Engineer: The target is a DUF1499 domain-containing protein, with this sequence: MMFAGKRPNNLGVNDGKLAPCPNTPNCVCSQDTDAGHKIEPLTYNSTVAEAIANLKQVIQSMPKTQIITENTNYLYAEFTSALMGFVDDVEFYLDDTAKVIHVRSASRLGKSDLGVNRNRIEAIRTKLKEIKS

The starting minibinder is: NLEKEELINILKFTFEILLMDIIAKMIMGILKKKGIANGKKIEEAMDKVTSVDYEKDPEAEKKLSPDLQKVVKIEKKLYKKFEKLIKKIKNQ

Folding the sequences together gives this model.
């Protein structure tokens, strides 16, 4: 893949937090506070295990995805573009007390993404609503 | 209509991924013809094309190289076609 980039070394959760977005517009994170990077977390009203299963179902229904890491309350997937092989890293961290899924969606390469990372999370939000009903 | 808005959101995501791919392919072709195989240069050109709304800033478009101006014209044409599709969906 010409534009795959390198898997970042800041993946995962540290003290209940996903990594903040860098100072580029090709990243959203539900735990960031600035308007350019902030996005609403996803929500769930099930067990953590059921929420992870539903999230996996949604991700696996989307093209060119690969789940890389799965833990009790954390999921990491790579999303790859169809033609040029751009890879975006998408992380989900479930806070069962608040019943939210914190998200981070970030491109490996470049600075601009035309809104892809934000709209990816919104597409996942929509697809989760479809299977929960 | 929640179902129309949900479809529109999914279509926006799909379109933006395809558009990024199309832009990257065009830029890669341009730079390779100039003997440039540097991934960093391709990323810099991608950022020039995708970071500015050239419909709202035609003076910035004129400052681009002729090759990148052709890429921006195609980008704008694809956005206009996509907007027409969205308008048809909203009018059903």
């Amino acid at each position: 893949m010409m534009f795959a980039g390198k898997r970042p070394n800041n993946l995962g959760v540290n003290d209940g937090k996903l990594a903040p977005c860098p100072n580029t517009p090709n990243c959203v994170c539900s735990q960031d506070t600035d308007a350019g990077h902030k996005i609403e977390p996803l929500t769930y009203n099930s067990t953590v295990a059921e929420a992870i299963a539903n999230l996996k179902q949604v991700i696996q229904s989307m093209p060119k995805t690969q789940i890389i890491t799965e833990n009790t309350n954390y999921l990491y997937a790579e999303f790859t573009s169809a033609l040029m092989g751009f890879v975006d890293d998408v992380e989900f961290y479930l806070d069962d007390t608040a019943k939210v899924i914190h998200v981070r969606s970030a491109s490996r390469l470049g600075k601009s993404d035309l809104g892809v990372n934000r709209n990816r999370i919104e597409a996942i939000r929509t697809k989760l609503k479809e299977i929960k009903s | 209509n929640l179902e129309k808005e949900e479809l529109i959101n999914i279509l926006k995501f799909t379109f933006e991924i395809l558009l990024m791919d199309i832009i990257a392919k065009m830029i890669m072709g341009i730079l390779k013809k100039k003997g440039i195989a540097n991934g960093k240069k391709i990323e810099e050109a991608m950022d020039k094309v995708t970071s500015v709304d050239y419909e709202k800033d035609p003076e910035a478009e004129k400052k681009l190289s002729p090759d990148l101006q052709k890429v921006v014209k195609i980008e704008k044409k694809l956005y206009k076609k996509f907007e027409k599709l969205i308008k048809k969906i909203k009018n059903q």

Analyst: All structures and binding changes here are computed predictions rather than measurements.

Engineer: Can the binder's I17->E mutant out-bind the starting design?

Analyst: Yes, it is predicted to, and it becomes the incumbent. In the binder's first helix, I17 rests against target S81 and V116. The glutamate only grazes those residues and target T80 and R120. The nearby arginine may suit its negative charge, but such faint contacts don't establish the cause.

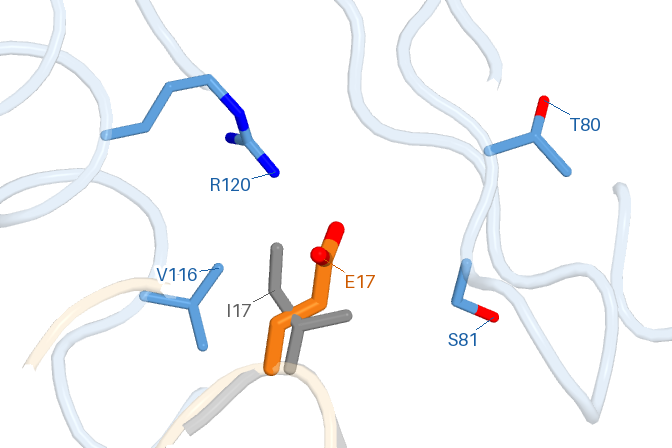
I17->E, with the old side chain gray, the new one orange, and target T80, S81, V116 and R120 blue. Only one of the repeated predictions is pictured each time, with dashes for its possible hydrogen bonds; the text follows the consensus of the predictions, so the two can differ.

Engineer: Where does E16->Q land relative to the incumbent?

Analyst: On par in predicted binding, so E16 stays. Both side chains hydrogen-bond from helix 1 to target N119, so that bond apparently needs no charge. Glutamine also bonds to the backbone of target L114, without evident benefit.

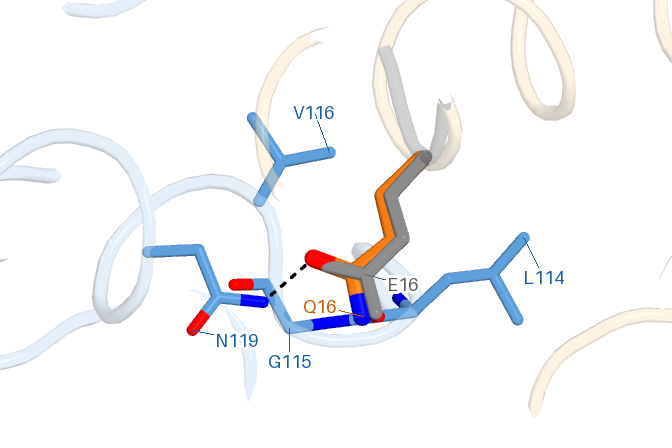
E16->Q beside target L114, G115, V116 and N119.

Engineer: Is the L2->F mutant going to bind worse?

Analyst: No, about equally in the model, and L2 is retained. Either residue, at the start of helix 1, lies against target E130, and the ring finds no additional partner.

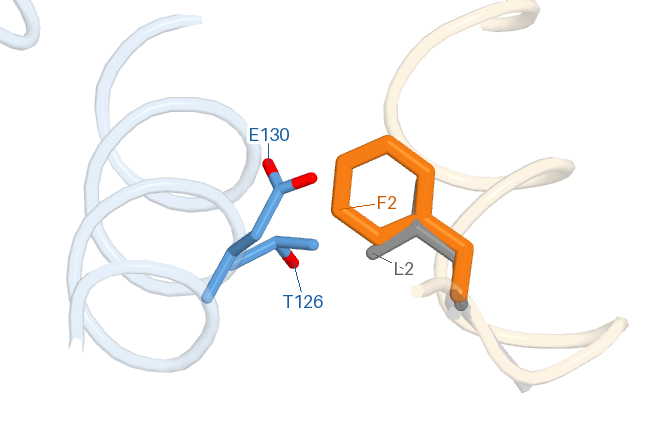
L2->F with target T126 and E130.

Engineer: How's binding affected by E43->M?

Analyst: Positively, the prediction says, and M43 joins E17 in the incumbent. The helix 2 glutamate touches target L109 and hydrogen-bonds to the backbone of target G110. Methionine gives up that bond but nestles among target F3, F86 and L109. A flexible, nonpolar side chain probably suits this greasy patch better than a carboxylate, which is costly to remove from water.

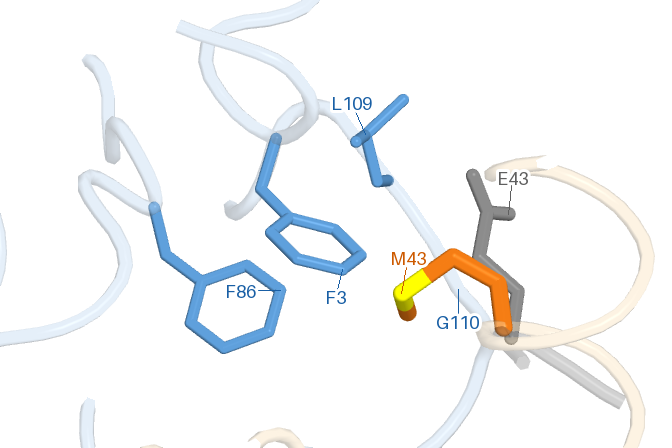
E43->M among target F3, F86, L109 and G110.

Engineer: Does F13->E + E16->A impair binding?

Analyst: Yes, predicted binding is severely impaired, and the pair is dropped. In the incumbent's first helix, F13 fits against target M62, V116, N119, R120 and A123, while E16 touches target G115 and bonds to target N119. The mutant cannot be placed reliably, so its contacts are unknown. Replacing a well-packed ring with a charge is a plausible cause, but this pair doesn't separate the mutations.

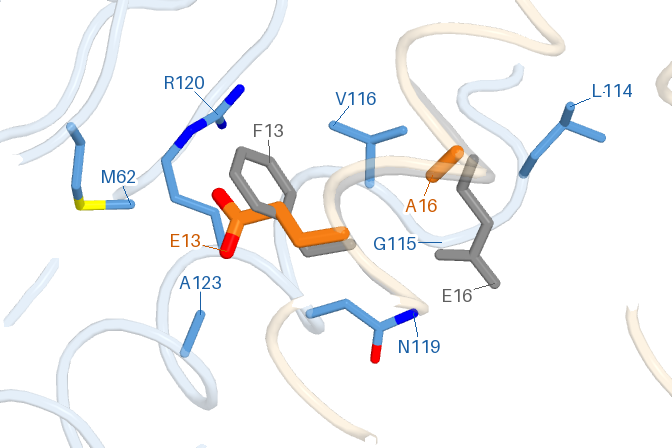
F13->E + E16->A laid onto the earlier design's pose, with target M62, L114, G115, V116, N119, R120 and A123.

Engineer: Is binding increased, decreased or unchanged with T50->Q?

Analyst: Sharply decreased in the prediction, so T50 stays. This helix 2 threonine leans on target L114, and its backbone hydrogen-bonds to target S112. Glutamine keeps the leucine contact but loses the bond. Its longer side chain may fit poorly where the chains approach so closely.

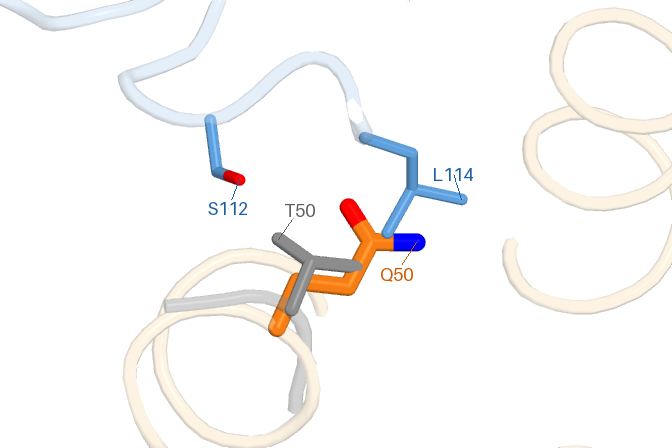
T50->Q next to target S112 and L114.

Engineer: Can E6->H + L19->F out-bind the incumbent?

Analyst: No, it is expected to fall short, and neither helix 1 mutation is kept. H6 preserves the contact with target T126 and adds a hydrogen bond to target E130, while binder N9 and I10 pick up target T126 and K127, respectively. However, F19 only brushes target L114, where leucine sits snugly. That looser fit may outweigh the gains, though neither mutation is isolated.

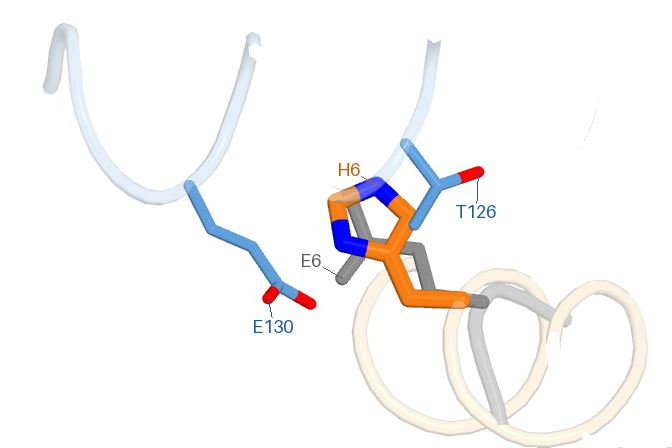
E6->H with target T126 and E130.

Engineer: Where does Y79->F land against the incumbent?

Analyst: Level with it in computed binding, so Y79 remains. The tyrosine, in helix 4, just skims target L114, and phenylalanine has no consistent contact. The hydroxyl seems to contribute little.

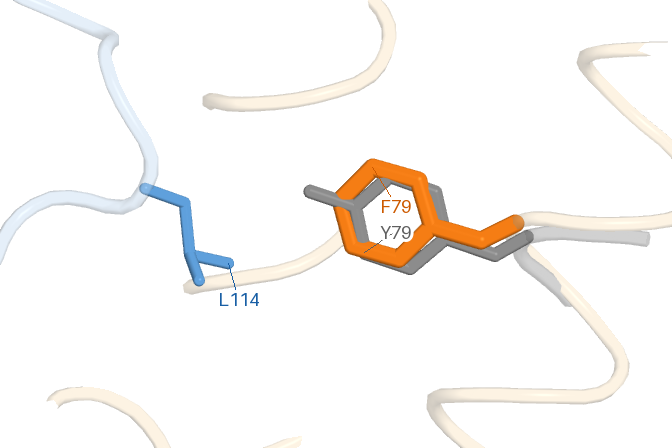
Y79->F near target L114.

Engineer: Is E16->V + D47->Q going to bind worse?

Analyst: Yes, far worse by prediction, and the incumbent stands. Binder E16 meets target G115 and bonds to target N119. In helix 2, D47 lies along target G110 and K111, hydrogen-bonding to the latter's backbone. The mutant has no dependable bound arrangement. Disturbing polar contacts on both helices may be too much, but the blame can't be divided.

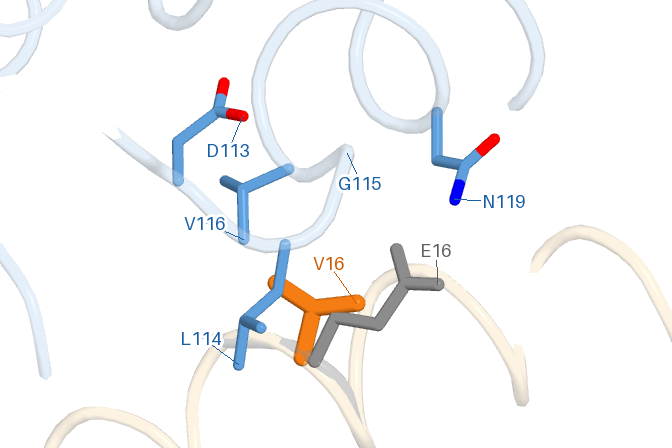
E16->V superimposed on the earlier design's pose, with target D113, L114, G115, V116 and N119.

Engineer: How does E6->V + G39->K affect binding?

Analyst: Positively in the model, and both enter the incumbent. V6 keeps the contact with target T126 and adds target E130, while removing a negative charge near that acid. In helix 2, G39 hardly reaches target F3, whereas lysine lies against it and hydrogen-bonds to the backbone of target M2.

Binder L2, E5 and N9 also gain contacts with target K129, T126 and A123, respectively, while binder F13 loses target A123. Either mutation, or both, could be responsible for the improvement.

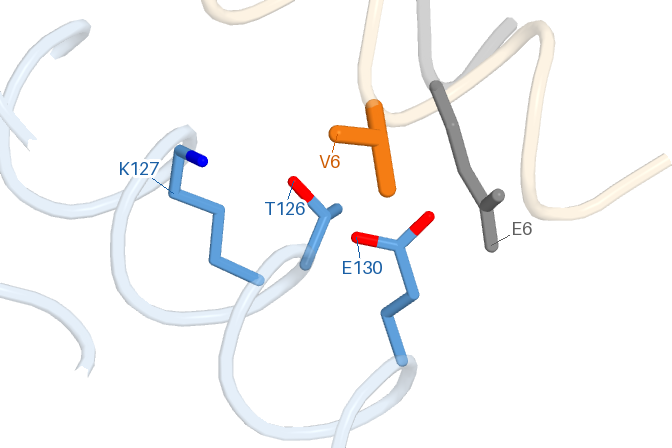
E6->V beside target T126, K127 and E130.

Engineer: Does E16->R impair binding?

Analyst: Yes, modelled binding is badly impaired, so the mutation is discarded. In this incumbent, E16 sits against target L114, G115 and V116, bonding to the V116 backbone and to target N119. With arginine, no trustworthy placement emerges. Its bulk or positive charge may be incompatible with this close approach to the target.

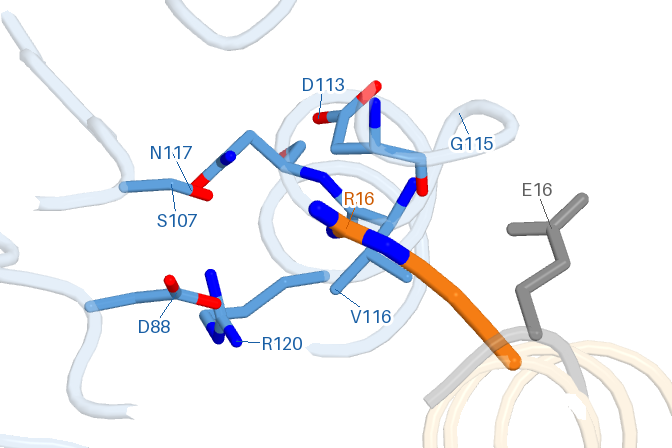
E16->R laid onto the earlier design's pose, with target D88, S107, D113, G115, V116, N117 and R120.

Engineer: How would you classify the effect of I42->F on binding?

Analyst: As a predicted decrease, so I42 stays. This helix 2 isoleucine touches target F3, and phenylalanine reaches target F86 too. Binder E5 gains a salt bridge to target K129, but binder E16 loses its packing with target L114 and V116, and binder L18 leaves target L83. The larger ring may nudge helix 1 out of position.

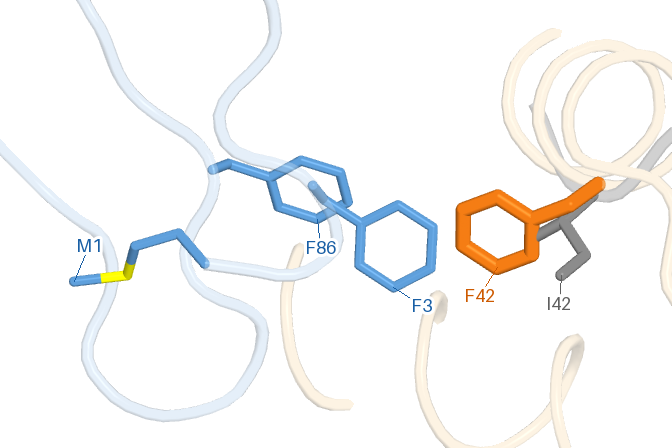
I42->F with target M1, F3 and F86.

Engineer: Can the K39->N mutant beat the incumbent?

Analyst: No, the prediction is a tie, and K39 is kept. Asparagine makes the same bond to the target's M2 backbone and the same contact with its F3, so the positive charge looks dispensable. Binder N9 and L18 lose their links to target T126 and L83 at no apparent cost.

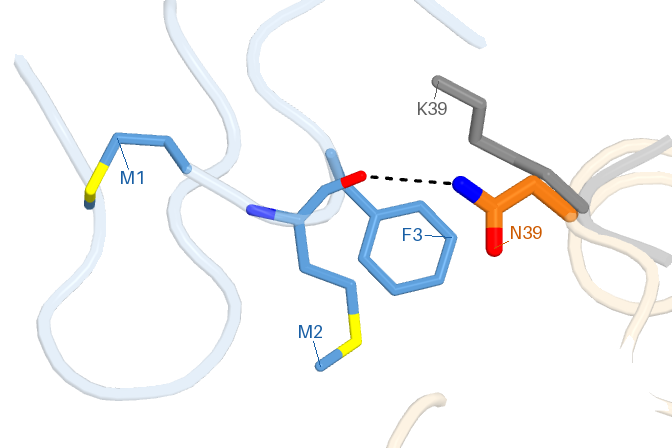
K39->N beside target M1, M2 and F3.

Engineer: Where does T50->V land?

Analyst: On par with the incumbent in predicted binding, so T50 remains. Valine rests against target S112 and L114 without the backbone bond to S112, and binder E16 loses its packing with target V116. Since valine and glutamine both lack that bond, compact shape probably matters more here than the bond does.

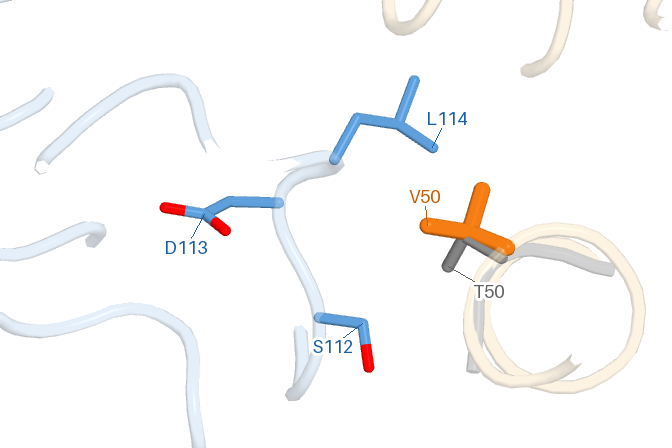
T50->V with target S112, D113 and L114.

Engineer: Will L19->V bind the target worse?

Analyst: No, it is expected to bind about equally, and L19 stays. The shorter valine still reaches target L114, although binder L18 loses target L83. A smaller aliphatic side chain appears sufficient.

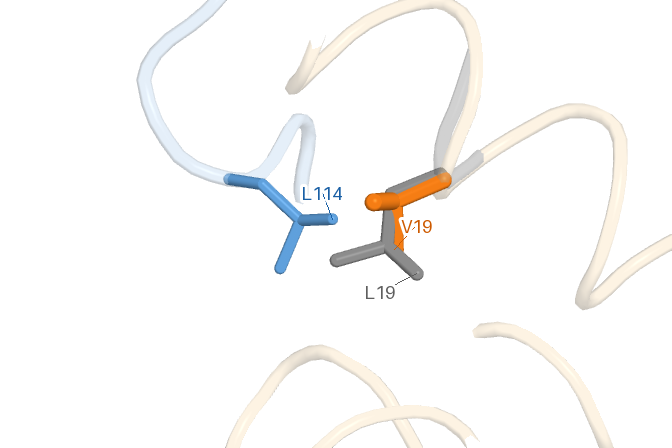
L19->V next to target L114.

Engineer: How's binding affected by F13->E + D21->E?

Analyst: Very negatively in the prediction, so neither is carried forward. E13 forms a salt bridge with target R120 and still touches target N119, but lacks the ring's contacts with target M62 and V116. Meanwhile binder E17 loses the salt bridge it has with R120 in the incumbent, along with an unfavorable approach to target D88.

Further along helix 1, D21 hydrogen-bonds to target S81 and the backbone of target A82, L83 and M84. E21 keeps these except A82. Binder K25 gains target M84, and binder L18 loses target L83. Both mutants containing F13->E fare very poorly, which points toward the lost ring without isolating it.

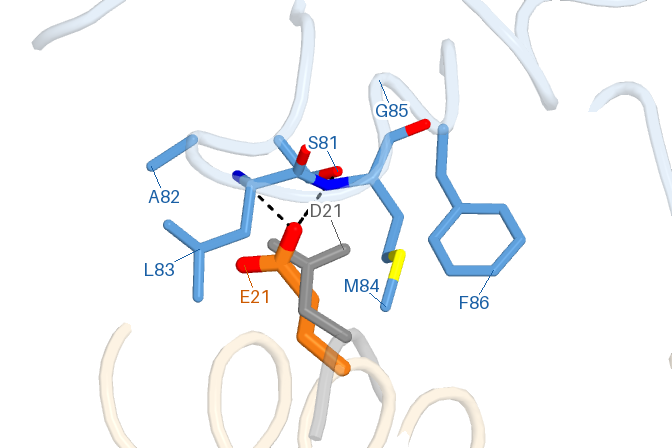
D21->E with target S81, A82, L83, M84, G85 and F86.

Engineer: Does E16->A alone impair binding?

Analyst: No, it improves predicted binding and joins the incumbent. Alanine gives up glutamate's hydrogen bonds and touches only target V116. The backbone of binder K12 now bonds to target N119, and binder T50 adds a bond to target S112. Binder E17 escapes the like charge of target D88, while binder N9 and M28 lose their links to target T126 and F3.

A small side chain may let the helix settle more comfortably. This also strengthens the suspicion that F13->E drives the loss in F13->E + E16->A.

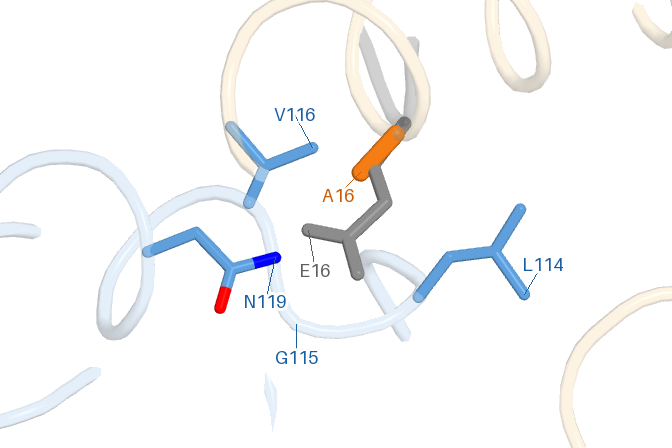
E16->A beside target L114, G115, V116 and N119.

Engineer: Does K39->F leave binding increased, decreased or unchanged?

Analyst: Unchanged in the model, so K39 stays. Phenylalanine keeps target F3 and trades the bond to the target's M2 backbone for contact with its L109, while binder T50 loses its added bond to target S112. The extra nonpolar contact may offset those losses.

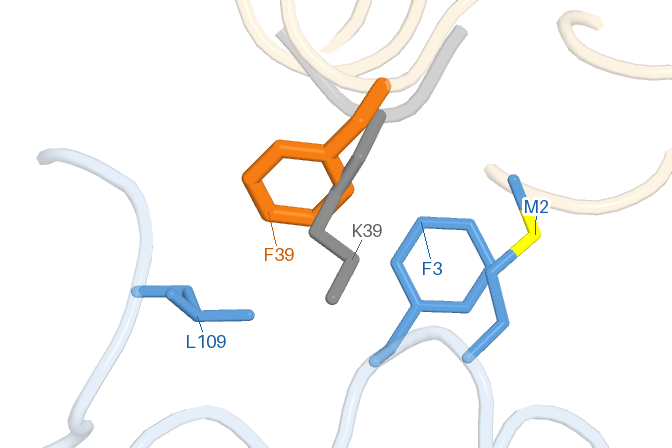
K39->F among target M2, F3 and L109.

Engineer: Which design is best overall?

Analyst: The one carrying E6->V + E16->A + I17->E + G39->K + E43->M. It is predicted to bind far better than the start, with a confidently modelled interface. Its sequence is: NLEKEVLINILKFTFAELLMDIIAKMIMGILKKKGIANKKKIMEAMDKVTSVDYEKDPEAEKKLSPDLQKVVKIEKKLYKKFEKLIKKIKNQ

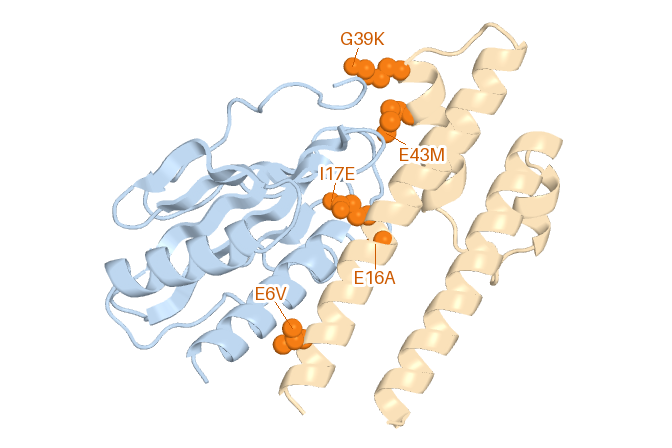
The final complex, with the target pale blue, the binder pale orange, and side chains that differ from the start as orange spheres.

Engineer: What does this target want from a binder?

Analyst: On helix 1, the predictions favor an aromatic F13 against target M62 and V116, a small A16, and an acidic E17 pairing with target R120. The best design also retains D21, bonded to the target's A82 to M84 backbone, and nonpolar L19 and M20 against target L114.

On helix 2, they favor a flexible, nonpolar M43 among target F3, F86 and L109, and a compact threonine or valine at 50. D47 holds the backbone of target K111, though its contribution is never isolated. V6 and K39 help as a pair, and position 39 also accepts asparagine or phenylalanine.

The predictions argue against arginine at binder position 16, phenylalanine at 42, glutamine at 50 and, from paired mutations only, glutamate at 13. Where the chains already sit close, they favor a compact fit over added bulk.